The starting design was a helical minibinder of 75 residues, set against elongation factor 1-beta from Methanothrix sp. (possibly a single domain of it). All structures and binding outcomes described here were computed by a structure prediction model, not measured.

Target sequence: MPDAIDVKSRATFIPARPVASQDHEVKLMGDAAVRMRVMPESTDVDLEKLAEDIKKAVPSFARMHAIEQKPIAFGLKALIVVTIMDDKGGRSPDEIEEAVRNLPGVESVEVEEVGLI

Starting binder: SIEEFIERLKKKLKSGDPREVIRSELEEFLEEEGLDRRDALYVLKQLRKEVKKAFKDPREVEEFDAIVEALLEQQ

Co-folded model of the target and the binder:
């Protein structure tokens, strides 16, 4: 396989959205799901309380979709958090990530995926 | 659990060479769990924190830290 980056992969770039003044499809084309992996600071962190704090910390431009506990090892668990935001609203998944990262009991946050829905 | 691992480690340290006991327990555990690099790093950091809280002998803590650092460098 050649090492050259395939310029065609950037060709999946969708042209500027259809004229938004055409109301028919805006709803289906406007949302993004942001999946984050949240690592607790220590074994002492109450995961149910952290989940509640995450729900409250999600910025107003996004909404909570799901939080699940994912086992890692030794009884340690991560929280997998999915939020929904408008991908055309000028806001960034980074703002959601930062809000969660600043909560007490969070060691790290990693955005695993951002997918258009 | 981490607590169970810590207690098992304490028992084995009473009757073995600390370096060998710690390395054996950590390598066995990481092999059995099959963790990817980021998860292994997180688990090792959490174990380090718990060892520092649970062990009074600074030599045991120092040996644990040295072995964890060696394992992290292999990653």
């Amino acid at each position: 396989m050649p090492d050259a980056i395939d310029v065609k992969s950037r060709a999946t770039f969708i042209p500027a959205r259809p004229v938004a003044s055409q109301d028919h499809e805006v709803k289906l084309m406007g949302d993004a799901a942001v999946r984050m992996r949240v690592m607790p600071e220590s074994t002492d962190v109450d995961l149910e309380k952290l989940a509640e704090d995450i729900k409250k910390a999600v910025p107003s431009f996004a909404r909570m979709h799901a939080i699940e506990q994912k086992p890692i090892a030794f009884g340690l668990k991560a929280l997998i958090v999915v939020t929904i935001m408008d991908d055309k609203g000028g806001r960034s998944p980074d703002e959601i990530e930062e809000a969660v990262r600043n909560l007490p009991g969070v060691e790290s946050v990693e955005v695993e995926e951002v997918g258009l829905i | 659990s981490i607590e169970e691992f810590i207690e098992r480690l304490k028992k084995k340290l009473k009757s073995g060479d600390p370096r060998e006991v710690i390395r054996s327990e950590l390598e066995e555990f990481l092999e059995e769990e099959g963790l990817d690099r980021r998860d292994a790093l997180y688990v090792l950091k959490q174990l380090r924190k718990e060892v520092k809280k649970a062990f009074k002998d600074p030599r045991e803590v120092e040996e644990f830290d040295a072995i964890v650092e060696a394992l992290l460098e292999q990653q």

The binder's helices 1 and 2 gathered around the target's loop residue Phe74 and neighboring Ala73 and Leu76. Helix 3 made most of the remaining contacts: its Tyr42 lay against target Met39, Pro40, Ile72 and Leu76, while its polar side chains reached target Arg37, the Glu41–Asp44 loop, Glu107, Glu110 and Glu112. Each variant applied one or more swaps to the incumbent, the best binder up to that point.

## Variant 1: D39E

With D39E in helix 3, predicted binding was improved. Asp39 had touched target Ile72 and formed a salt bridge with target Arg37. Glutamate kept both and also paired with target Lys70, probably thanks to its extra methylene. Nearby, binder Asp36 gained a salt bridge to Arg37, and binder Arg38 no longer crowded that like charge. This variant became the incumbent.

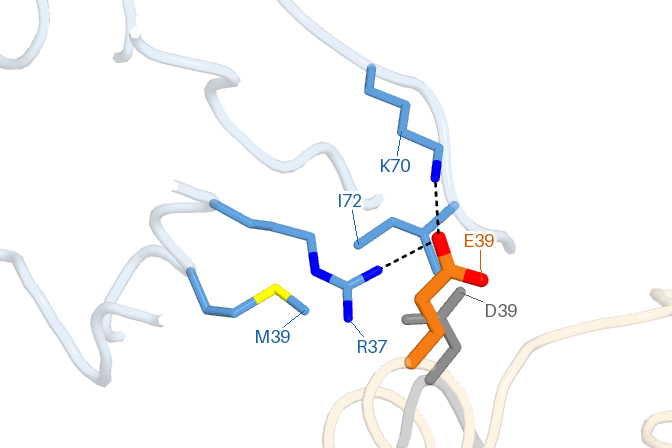
D39E beside target Arg37, Met39, Lys70 and Ile72, with the old side chain in gray, the new one in orange and target residues in blue. Throughout, dashed lines are the polar contacts of just the one model drawn; the description keeps to bonds found in a majority of the models.

## Variant 2: E33G

E33G, in helix 2, left predicted binding essentially unchanged. Glu33 had rested against target Ala73, and glycine gave up that contact, which apparently contributed little. The incumbent stayed.

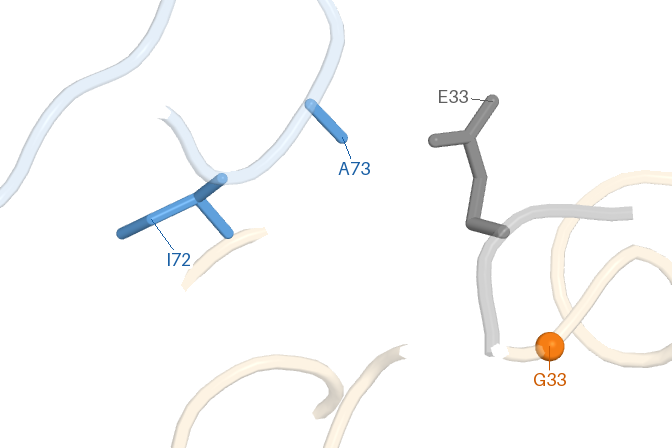
E33G with target Ile72 and Ala73.

## Variant 3: Y42M, K49Y

The helix 3 pair Y42M and K49Y was predicted to weaken binding greatly. Tyr42 had spanned target Met39, Pro40, Ile72, Leu76 and Glu107 and hydrogen-bonded to the Pro40 backbone; methionine reached only Met39. Tyr49 lost the lysine's hydrogen bond to the target's Glu41 backbone, and binder Gln46 let go of that backbone too. Either swap could have been responsible, and neither was kept.

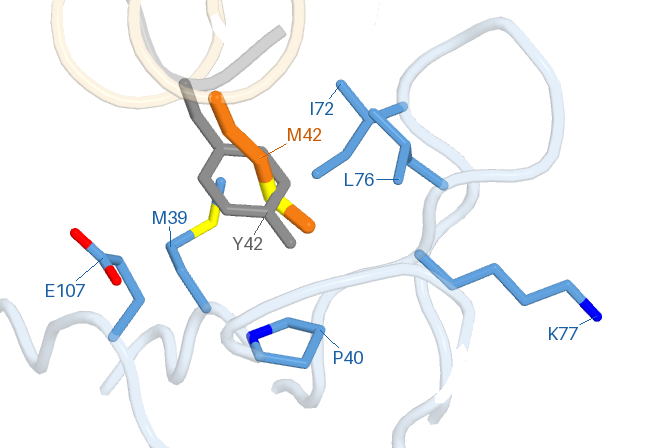
Y42M among target Met39, Pro40, Ile72, Leu76 and Glu107.

## Variant 4: Y42F

Y42F alone reduced predicted binding. The ring still met target Met39, Pro40, Ile72 and Leu76, but the hydrogen bond to Pro40 and the contact with Glu107 disappeared. Since phenylalanine lacks only the hydroxyl, that group seemed to matter in its own right, probably by anchoring the ring to the target backbone. Tyr42 was retained.

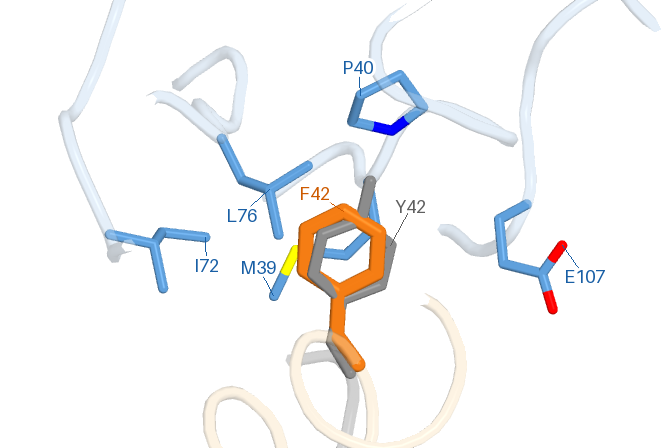
Y42F against target Met39, Pro40, Ile72, Leu76 and Glu107.

## Variant 5: I2L, F5M, S15A, R38E

The modelled interface improved when I2L, F5M and S15A in helix 1 were combined with R38E in helix 3. Leu2 gained a backbone-to-backbone hydrogen bond with target Phe74, Met5 took over the phenylalanine's contact with the same residue, and position 15 stayed clear of the target. Glu38 surrendered the arginine's salt bridge to target Glu110 and only grazed the surface, while binder Lys49 paired with target Glu107. A closer fit around Phe74 was a plausible cause, though no swap was isolated. All four were carried forward.

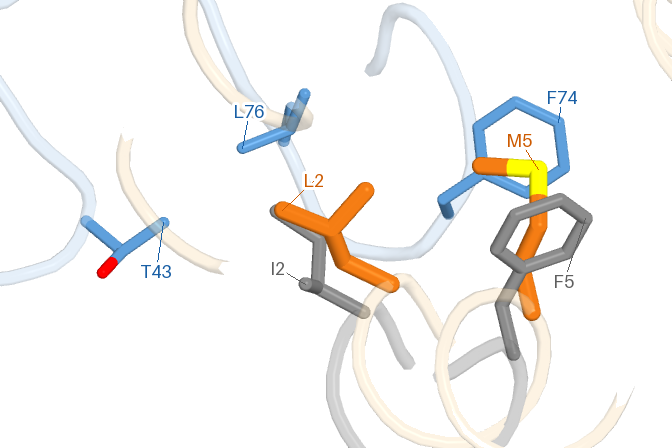
I2L and F5M near target Thr43, Phe74 and Leu76.

## Variant 6: K45R, L47I, E69A

K45R and L47I in helix 3, with E69A in helix 4, were predicted to strengthen binding. Lys45 had only brushed target Glu107, whereas arginine, whose broad guanidinium group suits a carboxylate, formed a salt bridge with it. Binder Gln46 also gained a hydrogen bond to Glu107. Positions 47 and 69 had no lasting target contact before or after, making Arg45 the likeliest contributor, although it was never tried alone. The incumbent took all three.

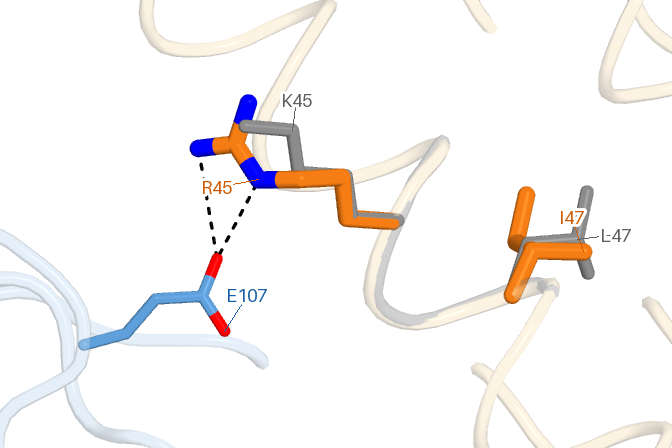
K45R and L47I with target Glu107.

## Variant 7: L30F, E38F, V43Q, K53Y

Combining L30F in helix 2 with E38F, V43Q and K53Y in helix 3 gave far worse predicted binding. The binder could not be placed reliably, so its new contacts were unknown. In the incumbent, Leu30 touched target Phe74, Val43 met Phe74 and Leu76, Lys53 paired with target Asp44, and Glu38 was peripheral. Added bulk and a polar amide at the hydrophobic patch may have spoiled the fit, as may the lost charge pair. The set was discarded.

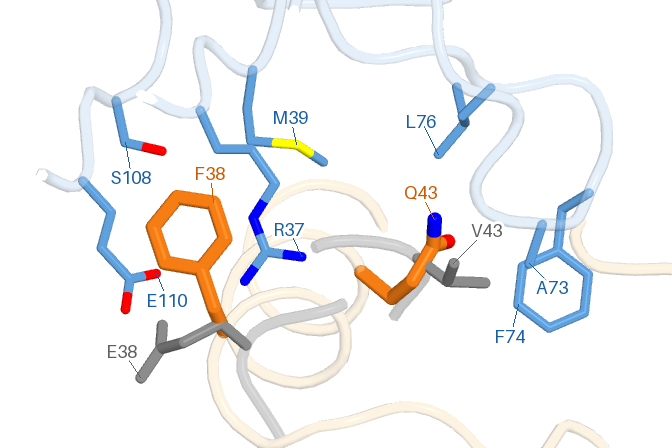
V43Q and E38F with target Arg37, Met39, Phe74, Leu76 and Glu110.

## Variant 8: M5F, L35V, D36S, Q46M

The modelled interface deteriorated sharply with M5F in helix 1, L35V and D36S in the loop before helix 3, and Q46M within that helix. Phe5 still touched target Phe74, but the shorter Val35 no longer reached target Ile72 and Ala73, and Ser36 lost the salt bridge to target Arg37. Met46 lay against target Glu41, Leu76 and Glu107 without the glutamine's hydrogen bonds to the Glu41 backbone and Glu107. These losses probably added up, and the incumbent stood.

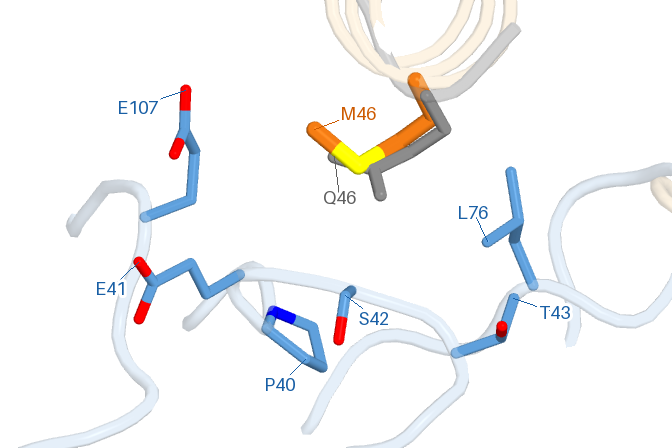
Q46M near target Glu41, Leu76 and Glu107.

## Variant 9: I22V, A54Q

A variant with I22V in helix 2 and A54Q in helix 3 was predicted to bind better. Neither position engaged the target consistently, before or after, so the contacts offered no explanation. Both swaps joined the incumbent.

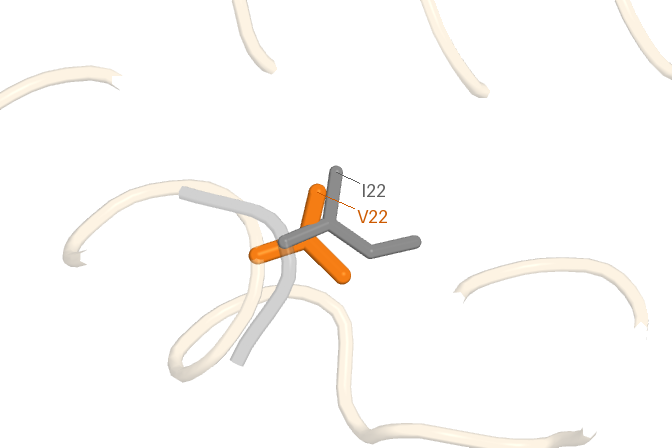
I22V, with no target residue close enough to be drawn.

## Variant 10: R8M, L44F, E60Y

R8M, L44F and E60Y, in helices 1, 3 and 4 respectively, reduced predicted binding severely. None of these positions held a target contact, yet binder Leu2 left target Leu76 and binder Lys53 lost its salt bridge to target Asp44. Removing charges and adding aromatic bulk may have shifted the helices. The swaps were dropped.

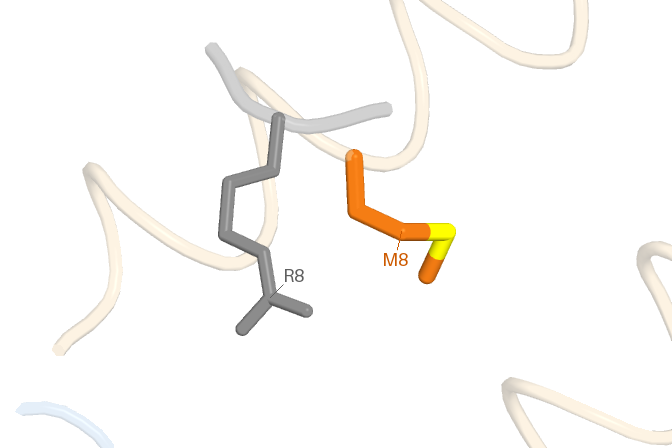
R8M, with no target residue near enough to show.

## Variant 11: I6V, Q74E

Together, I6V in helix 1 and Q74E in helix 4 were expected to hurt binding. Both lay outside the interface, but binder Leu2 lost its side-chain contacts with target Phe74 and Leu76, and binder Leu30 parted from Phe74. The smaller valine may have supported those residues less well, though the new charge could not be ruled out. Neither was adopted.

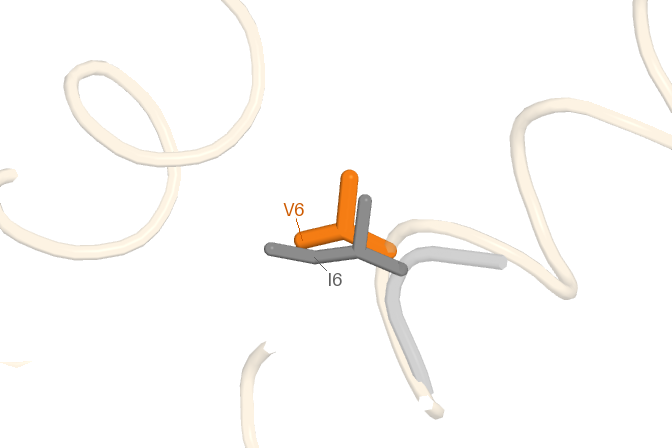
I6V, with no target residue within drawing range.

## Variant 12: E33S, Q46H, I47V

Predicted binding fell steeply with E33S in helix 2 and Q46H and I47V in helix 3. Ser33 lost the glutamate's contacts with target Ala73 and Phe74, and Val47 merely skimmed Phe74. His46 still touched target Leu76 but made neither the Glu41 nor the Glu107 hydrogen bond. Binder Leu2 and Leu30 also loosened their hold around Phe74. Since E33G had been tolerated earlier, suspicion fell mainly on the helix 3 swaps. The incumbent remained.

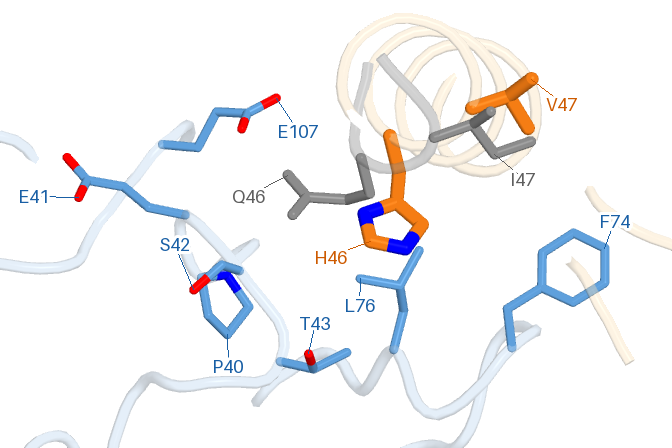
Q46H and I47V with target Glu41, Phe74, Leu76 and Glu107.

## Variant 13: D36W, E50L

The loop swap D36W, paired with E50L in helix 3, was predicted to weaken binding. Tryptophan lost the aspartate's salt bridge to target Arg37 and found no replacement contact, and binder Glu39 separated from target Lys70. Leu50, like the glutamate before it, hardly reached target Thr43. Weaker charge pairing at the target's basic patch seemed the likelier cause, and the pair was set aside.

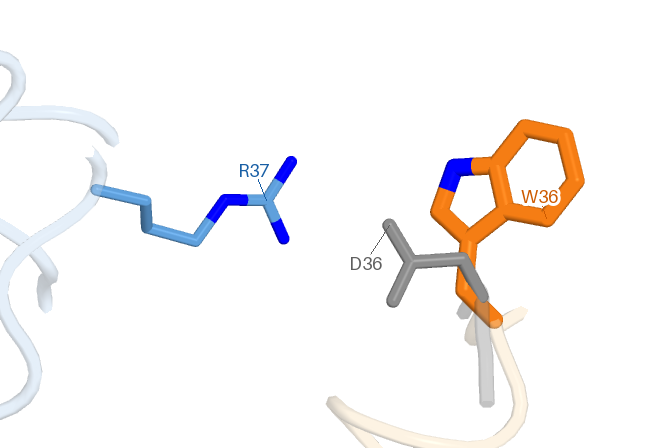
D36W beside target Arg37.

## Variant 14: V68A

With V68A alone, in helix 4, the design was predicted to bind far worse. Neither side chain held a target contact, but binder Leu2 lost target Leu76, and binder Leu30 and Glu33 lost target Phe74. Valine probably braced the helices that present these residues, a job alanine may be too small for. Val68 stayed.

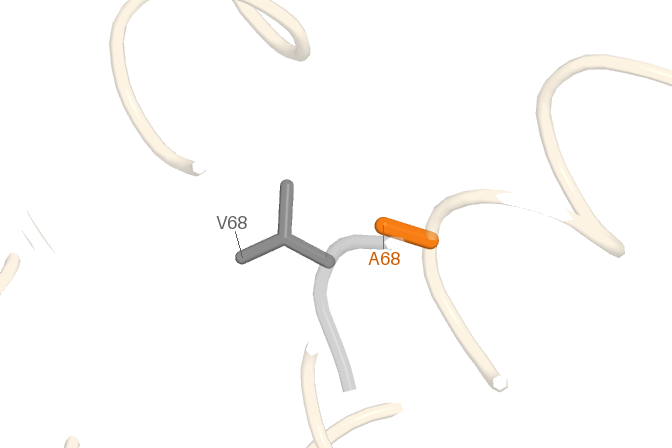
V68A, with no target residue close enough to appear.

## Variant 15: S1G, L2M, E38P, E39Y

The modelled interface deteriorated greatly with S1G and L2M at the N-terminus and E38P and E39Y in helix 3. Position 1 remained marginal, while Met2 kept the backbone hydrogen bond to target Phe74 but no longer nestled against it. Tyr39 touched target Arg37, Met39 and Ile72 and hydrogen-bonded to Lys70, but being neutral it could not replace the glutamate's salt bridges. Pro38 made little contact and may have disturbed the neighboring loop, where binder Asp36 lost Arg37. Blame could not be divided, and none was kept.

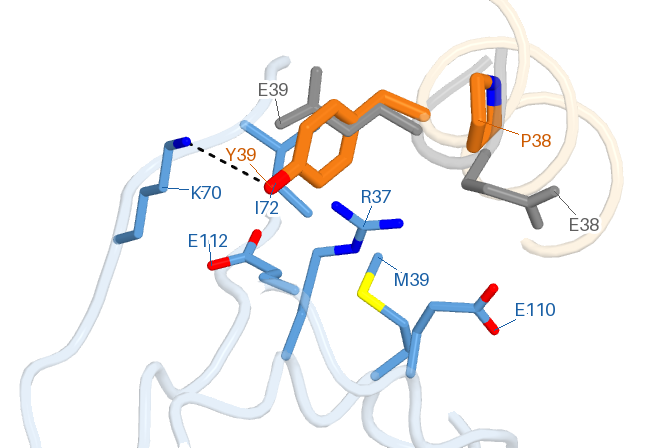
E39Y and E38P near target Arg37, Met39, Lys70 and Ile72.

## Variant 16: E7A

After E7A in helix 1, predicted binding was about the same. Neither glutamate nor alanine engaged the target, consistent with a tolerant position. The incumbent was left as it was.

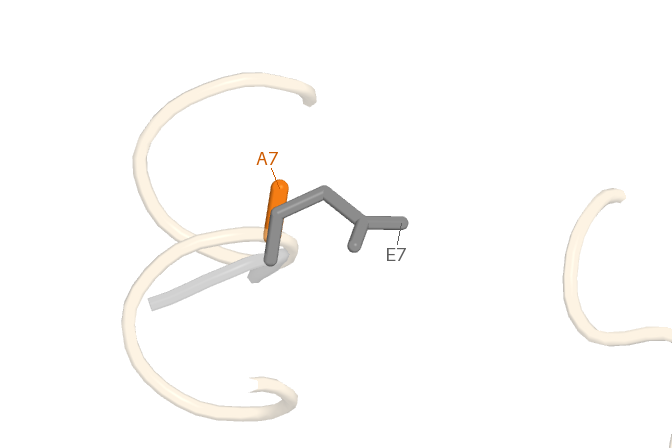
E7A, with no target residue near enough to be drawn.

## The final design

The best design was variant 9, carrying I2L, F5M, S15A, I22V, R38E, D39E, K45R, L47I, A54Q and E69A. It was predicted to bind far better than the start, with a confidently modelled interface.

Final binder: SLEEMIERLKKKLKAGDPREVVRSELEEFLEEEGLDREEALYVLRQIRKEVKKQFKDPREVEEFDAIVAALLEQQ

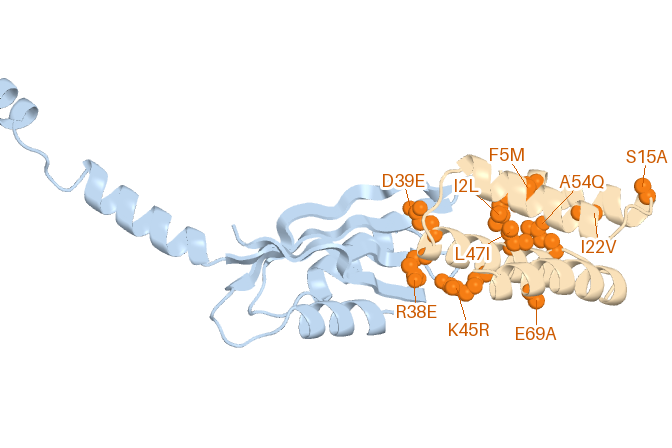
The final complex, with the target in pale blue, the binder in pale orange and side chains that differ from the start as orange spheres.

## What the target wants

The predictions favored a hydrophobic pocket for target Phe74 and its neighbors Ile72, Ala73 and Leu76, supplied by binder Leu2, Met5, Phe29, Leu30, Leu35 and Val43. Beside it they favored tyrosine at binder position 42, offering both a ring and a hydrogen bond to the target's Pro40 backbone.

Around that center, they favored matched polar groups. Binder Asp36 and Glu39 served target Arg37, with Glu39 long enough to reach Lys70 as well. Binder Arg45, Gln46 and Lys49 addressed target Glu107, the latter two also bonding to the Glu41 backbone, and binder Lys53 paired with target Asp44. Apart from Glu39 and Tyr42, these preferences rested on contacts and combined swaps.

The predictions argued against removing the Tyr42 hydroxyl or shrinking Val68 and, less directly, against replacing Gln46 or trading the paired charges for neutral side chains. Binder positions 7 and 33 each tolerated a smaller residue, but lying outside the interface did not by itself make a position safe to change.